Engineer: The target is a HicA family toxin from a type II toxin-antitoxin system in a Chloroflexota bacterium.

Target sequence: MDCAAWMYSHEWFHVRYHLTMDELDRLAQRRRSVRPAELHRILTRAGFVAREGRGSHRVYKHPNMIGILTIPQNRNPVRAVYVDEVIKAVREVQQ

Starting nanobody: QVQLVESGGGLVQPGRSLRLSCAASGYSISINTMAWYRQAPGKQRELVASIIADGSADYADSVKGRFTISRDNGKNTVYLQMNSLKPEDTAVYYCNVRGSDYWGQGTQVTVSS

Computed backbone of the complex, before any changes:
Amino acid sequence: MDCAAWMYSHEWFHVRYHLTMDELDRLAQRRRSVRPAELHRILTRAGFVAREGRGSHRVYKHPNMIGILTIPQNRNPVRAVYVDEVIKAVREVQQ
Amino acid sequence: QVQLVESGGGLVQPGRSLRLSCAASGYSISINTMAWYRQAPGKQRELVASIIADGSADYADSVKGRFTISRDNGKNTVYLQMNSLKPEDTAVYYCNVRGSDYWGQGTQVTVSS
């Protein structure tokens, strides 16, 4: 419930499927403190789709990426290398 | 266009080692899950090993402790170190970008005395 749902403006449309360079830079600055749920939201916001599943890994696809990206769910926060790889993946699919 | 080229196969005696390479071109594979499969004559292709972006690996039970998958993202290459080879390891080995139709043409490994 959000009476401000009408605030779905062109700004929200741009933000929904695109992360700016500044947003990615800020994420990189805190690469050691990203939780799995936050990384999931970042990927979803960039247009990645998670394969619903179970186990210690979550699998992502994007129409502009070949194959799959696999992110372990068994550490909180995630290892910084995964934040780095997600930033790289987002930059690649948004080109 | 993504191309995967496997190399390093050959004919070796049981107990020996081989190291397979899979060089990718046309696409950076650094974020992808990569896999080695094998197919012996008359059998279905089976997953041998997979590796995710951070280097974490998973293996078929039949090769655990003998095979090691690794990656070098700087060379855009995936490796399979195969130690203590057995005749049952005889197969064509294929490299694959997991979840895609991109496969190499394979490299033959034959383990026979």

How does the nanobody sit?

Analyst: All structures and binding outcomes here are computational estimates, not measurements. Numbering is sequential along each chain, without an antibody scheme. The binder's Val2, Tyr27, Val97 and Tyr102 gather around the target's loop residue Ile66, while its Thr33 and Arg98 make backbone hydrogen bonds with target Ile68. CDR1 also meets the target helix carrying Glu85, Lys88 and Ala89. CDR2 lies against target Thr70, Pro72 and Tyr82, and its Asp54 forms a salt bridge with target Arg79.

Engineer: The first step is I31F in CDR1, where isoleucine rests against the target's Met65, Glu85, Lys88 and Ala89. What happens?

Analyst: Computed binding stays about level. The variant has no reliable pose, so the ring's contacts are unknown. The starting design remains the parent, the best so far, on which the next swap is made.

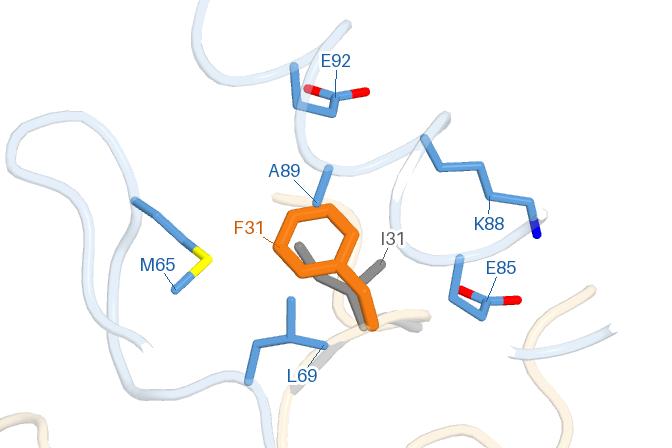
I31F near target Met65, Glu85, Lys88 and Ala89, with the old side chain gray, the new one orange and target residues blue. These views use one predicted model apiece and draw its polar contacts as dashes; a bond that most other predictions lack is treated as absent in the text.

Engineer: What about S30Q? This CDR1 serine hydrogen-bonds to target Lys88.

Analyst: Predicted affinity falls. The pose is uncertain, so I can only suggest that the longer glutamine fits less well beside the helix.

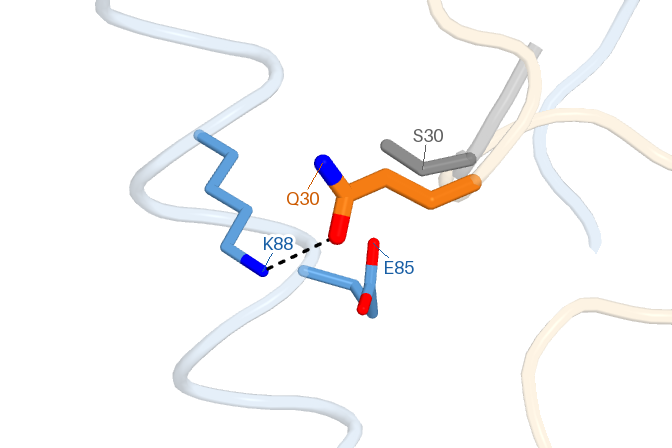
S30Q beside target Glu85 and Lys88.

Engineer: Tyr27 in CDR1 leans on target Ile66 and hydrogen-bonds to its backbone. How does Y27I fare?

Analyst: Computed binding goes down, with no dependable pose. Isoleucine is hydrophobic but lacks tyrosine's hydroxyl and broad ring, and either loss could matter.

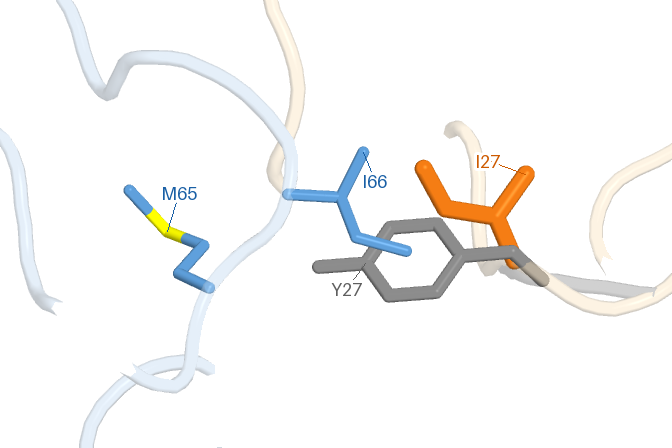
Y27I near target Met65 and Ile66.

Engineer: Next is T33F, at the end of CDR1. Threonine pairs backbones with target Ile68, touches its side chain and hydrogen-bonds to target Thr70.

Analyst: That lowers predicted affinity. The variant cannot be placed with confidence, but a rigid ring may crowd the paired backbones, and it offers Thr70 no polar partner.

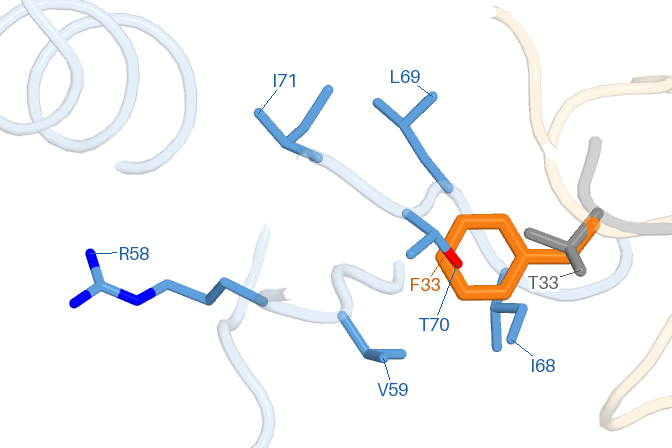
T33F laid onto the parent's pose, near target Ile68, Leu69 and Thr70.

Engineer: And I31L, again replacing the isoleucine against target Met65, Glu85, Lys88 and Ala89?

Analyst: Computed binding hardly moves, so the parent stays. Leucine keeps the helix contacts but loses Met65, and binder Asp58 gains a salt bridge to target Arg54. The two similar side chains seem to serve about equally.

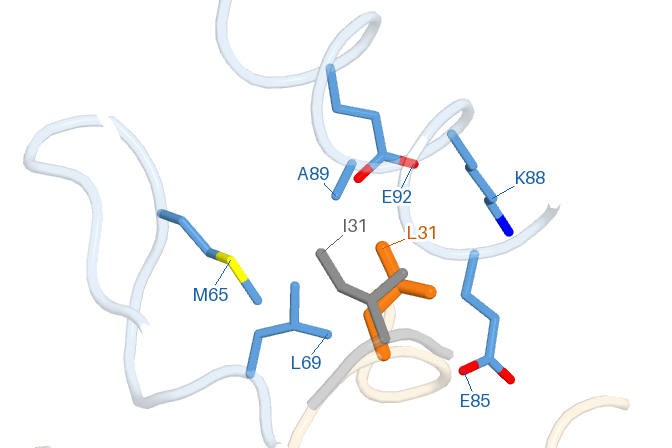
I31L among target Met65, Glu85, Lys88 and Ala89.

Engineer: In CDR3, the backbone of Gly99 hydrogen-bonds to target Lys61. What does G99Y do?

Analyst: Predicted affinity falls, and no trustworthy pose emerges. Glycine permits backbone angles that other residues resist, so tyrosine may distort this short loop or simply lack room.

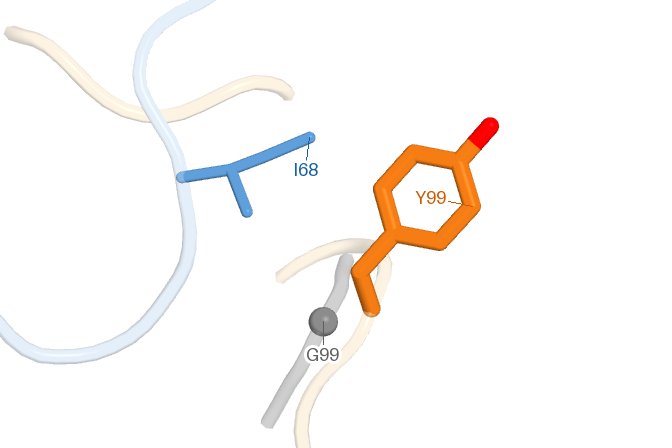
G99Y near target Ile68.

Engineer: How about A53H in CDR2, where alanine touches target Glu85?

Analyst: Down goes computed binding. The placement is doubtful, though histidine may be too large for a spot so close to the helix.

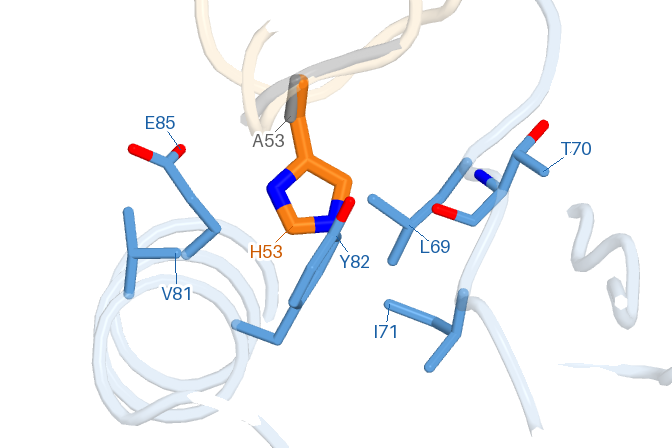
A53H laid onto the parent's pose, near target Val81, Tyr82 and Glu85.

Engineer: Then N32L in CDR1. Asparagine hydrogen-bonds to the backbone of target Ile66.

Analyst: Predicted affinity rises sharply, and this becomes the parent. Leucine gives up the hydrogen bond and nestles against target Met65 and Ile66. Covering those greasy side chains is probably worth more than the polar contact. Binder Asp58 also pairs with target Arg54, but that bridge appeared with I31L without a gain, so it is a less likely explanation.

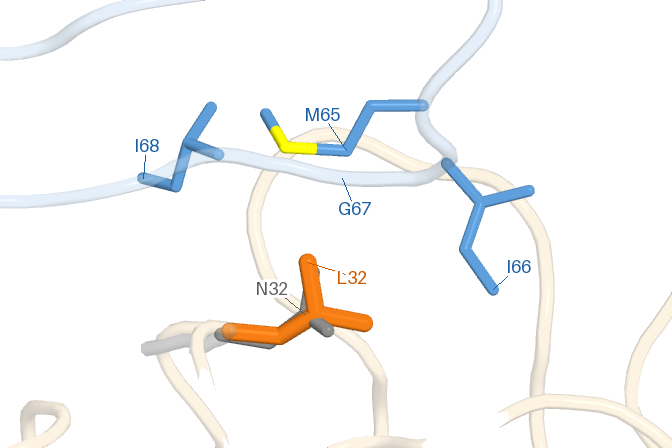
N32L beside target Met65 and Ile66.

Engineer: With Leu32 now against target Met65 and Ile66, what comes of L32I?

Analyst: Computed binding goes down, so leucine stays. Isoleucine touches the same residues, although binder Ile31 loses target Met65. Branching closer to the backbone may give a poorer fit despite the similar chemistry.

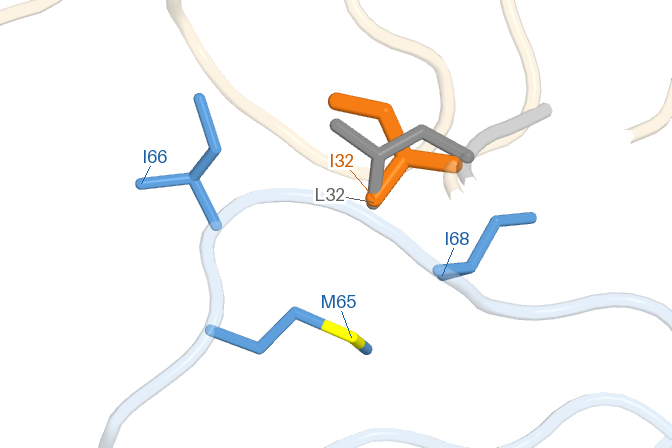
L32I near target Met65, Ile66 and Ile68.

Engineer: Now T33E, replacing the threonine that pairs backbones with target Ile68, touches it and hydrogen-bonds to target Thr70.

Analyst: Predicted affinity rises, and the parent becomes N32L+T33E. Glutamate makes the same contacts, so they don't explain the gain. Unlike phenylalanine, it is flexible and can still accept a hydrogen bond from Thr70, which may be why it fits.

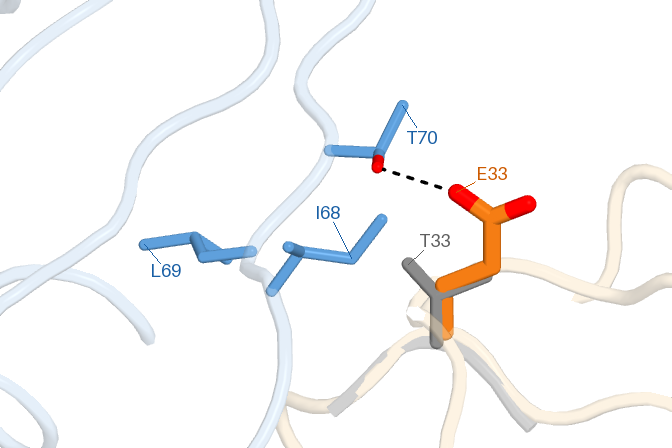
T33E alongside target Ile68, Leu69 and Thr70.

Engineer: In this parent, Ile52 of CDR2 sits on target Thr70 and Pro72. What follows from I52P?

Analyst: A steep fall in computed binding. Proline keeps Thr70 but misses Pro72, and binder Asp54 loses its salt bridge to target Arg79. Its short reach and constrained backbone probably unsettle CDR2.

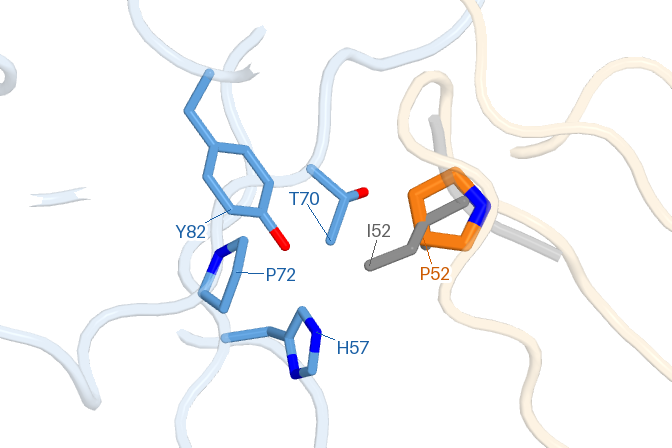
I52P near target Thr70, Pro72 and Tyr82.

Engineer: What about L32T, at the leucine covering target Met65 and Ile66?

Analyst: Predicted affinity falls a long way. Threonine leaves both residues and touches target Ile68 instead. Binder Ile31 picks up target Lys88, and binder Asp54 adds a backbone hydrogen bond with target Tyr82, but these don't compensate. Threonine seems too short and polar for the patch.

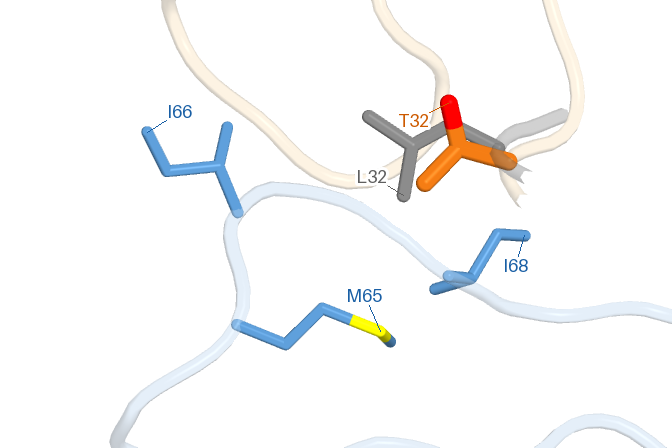
L32T near target Met65, Ile66 and Ile68.

Engineer: And L32V, replacing that same leucine on Met65 and Ile66?

Analyst: Computed binding goes down, though less than with threonine. Valine also touches only target Ile68. It is nearly threonine's shape without the hydroxyl, which suggests that nonpolar character helps while leucine's reach and shape matter too.

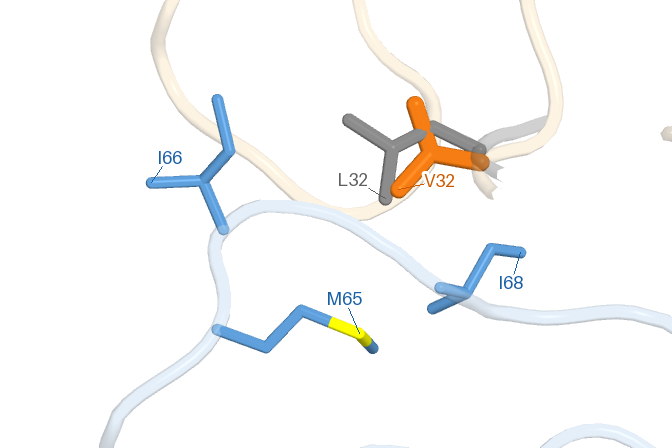
L32V near target Met65, Ile66 and Ile68.

Engineer: The next swap is I52L, at the isoleucine on target Thr70 and Pro72.

Analyst: Predicted affinity is essentially unchanged, and the parent keeps isoleucine. Leucine preserves both contacts, so branching seems less important here than at binder position 32.

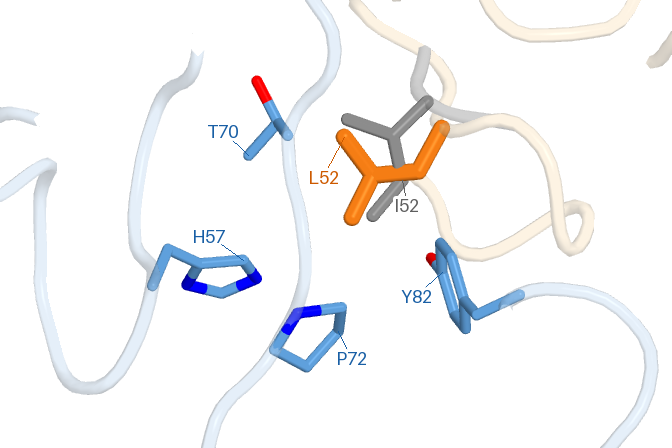
I52L beside target Thr70 and Pro72.

Engineer: Ser30 still hydrogen-bonds to target Lys88. How does S30D come out?

Analyst: About even in computed binding, so serine stays. Aspartate forms a salt bridge with Lys88, and binder Ile31 touches that lysine too. The cost of shedding water, or repulsion from the target's nearby glutamates, may cancel the attraction.

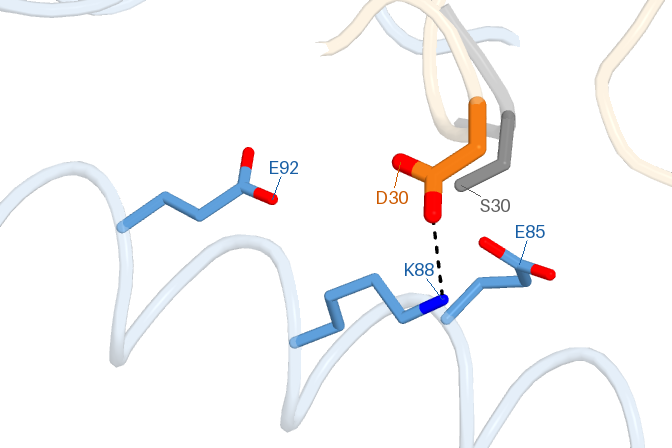
S30D near target Glu85, Lys88 and Glu92.

Engineer: What does G99Y do on the current parent, where glycine's backbone still bonds to target Lys61?

Analyst: Predicted affinity falls heavily, again without a credible pose. A loss on both parents suggests a local problem with bulk or loop shape.

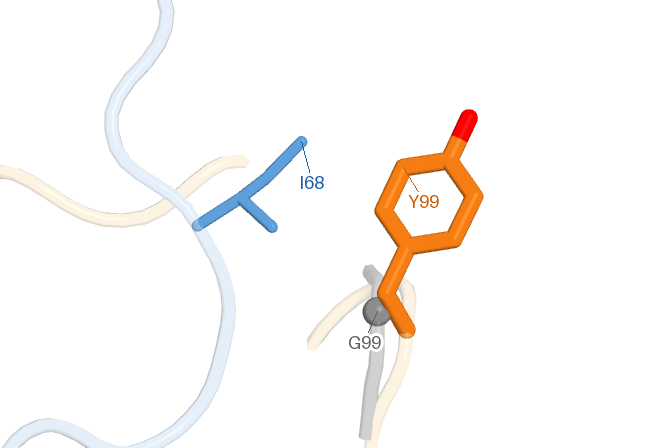
G99Y near target Ile68.

Engineer: Then I52K, replacing the isoleucine against target Thr70 and Pro72?

Analyst: Computed binding goes far down. Lysine touches target His57 and Thr70, leaves Pro72 and brings its positive charge close to target Arg54. As with proline, binder Asp54 loses target Arg79. CDR1 contacts shift too: Ile31 trades target Glu85 for Lys88 and Glu92, and Tyr27 bonds to the backbone of target Asn64. Charge repulsion and lost packing probably both contribute.

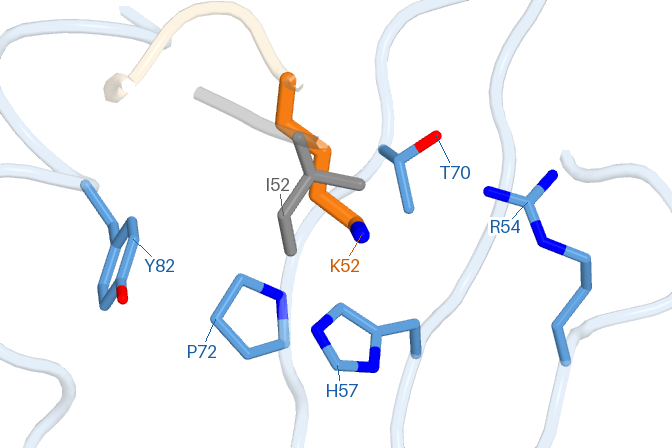
I52K near target Arg54, His57, Thr70 and Pro72.

Engineer: And I31F on this parent, where Ile31 touches target Glu85 and Ala89?

Analyst: Predicted affinity rises, and the swap is kept. Phenylalanine spans target Met65, Glu85, Lys88, Ala89 and Glu92, and makes a backbone hydrogen bond with Glu85. Binder Tyr27 now reaches target Glu92, and binder Asp54 gains a backbone hydrogen bond with target Tyr82. The bonds from binder Ser30 to target Lys88 and from binder Gly99 to target Lys61 disappear. The ring probably fills the space between loop and helix better. Since this swap was neutral at the start, its benefit appears to depend on Leu32, Glu33 or both.

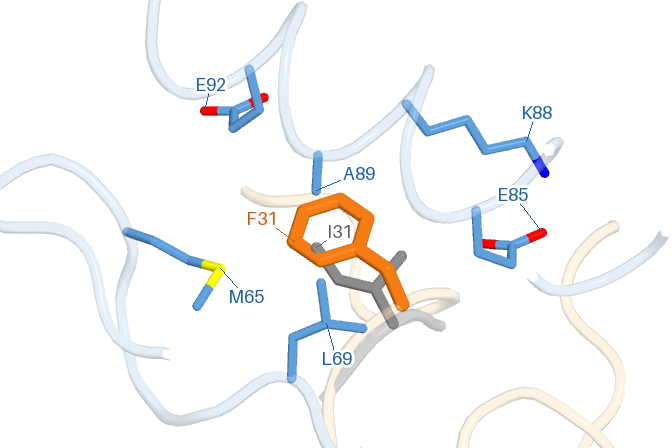
I31F among target Met65, Glu85, Lys88, Ala89 and Glu92.

Engineer: Which design is best overall?

Analyst: I31F+N32L+T33E, with computed binding far above the start and a confidently predicted interface.

Final nanobody: QVQLVESGGGLVQPGRSLRLSCAASGYSISFLEMAWYRQAPGKQRELVASIIADGSADYADSVKGRFTISRDNGKNTVYLQMNSLKPEDTAVYYCNVRGSDYWGQGTQVTVSS

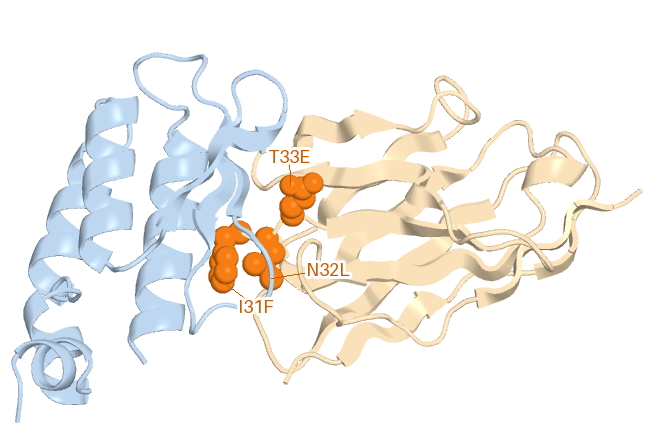
The whole final complex, with the target pale blue, the binder pale orange and side chains that differ from the start as orange spheres.

Engineer: So what does this target want from a binder?

Analyst: The predictions favor hydrophobic cover for the target's Met65 and Ile66. That means leucine at binder position 32 and, with Leu32 and Glu33 present, phenylalanine at 31 reaching to the helix. Tyr27 is worth keeping beside Ile66, which binder Val2, Val97 and Tyr102 also surround. Binder residues 33 and 98 pair backbones with target Ile68, and glutamate is the preferred partner tried for target Thr70. In CDR2, the predictions favor isoleucine or leucine at 52 over target Thr70 and Pro72, with Asp54 still paired to target Arg79.

They disfavor polar or beta-branched residues at binder position 32, and proline or lysine at 52. With less structural certainty, they also argue against glutamine at 30, phenylalanine at 33, histidine at 53 and tyrosine at 99. An added salt bridge alone, as with Asp30, need not raise predicted affinity.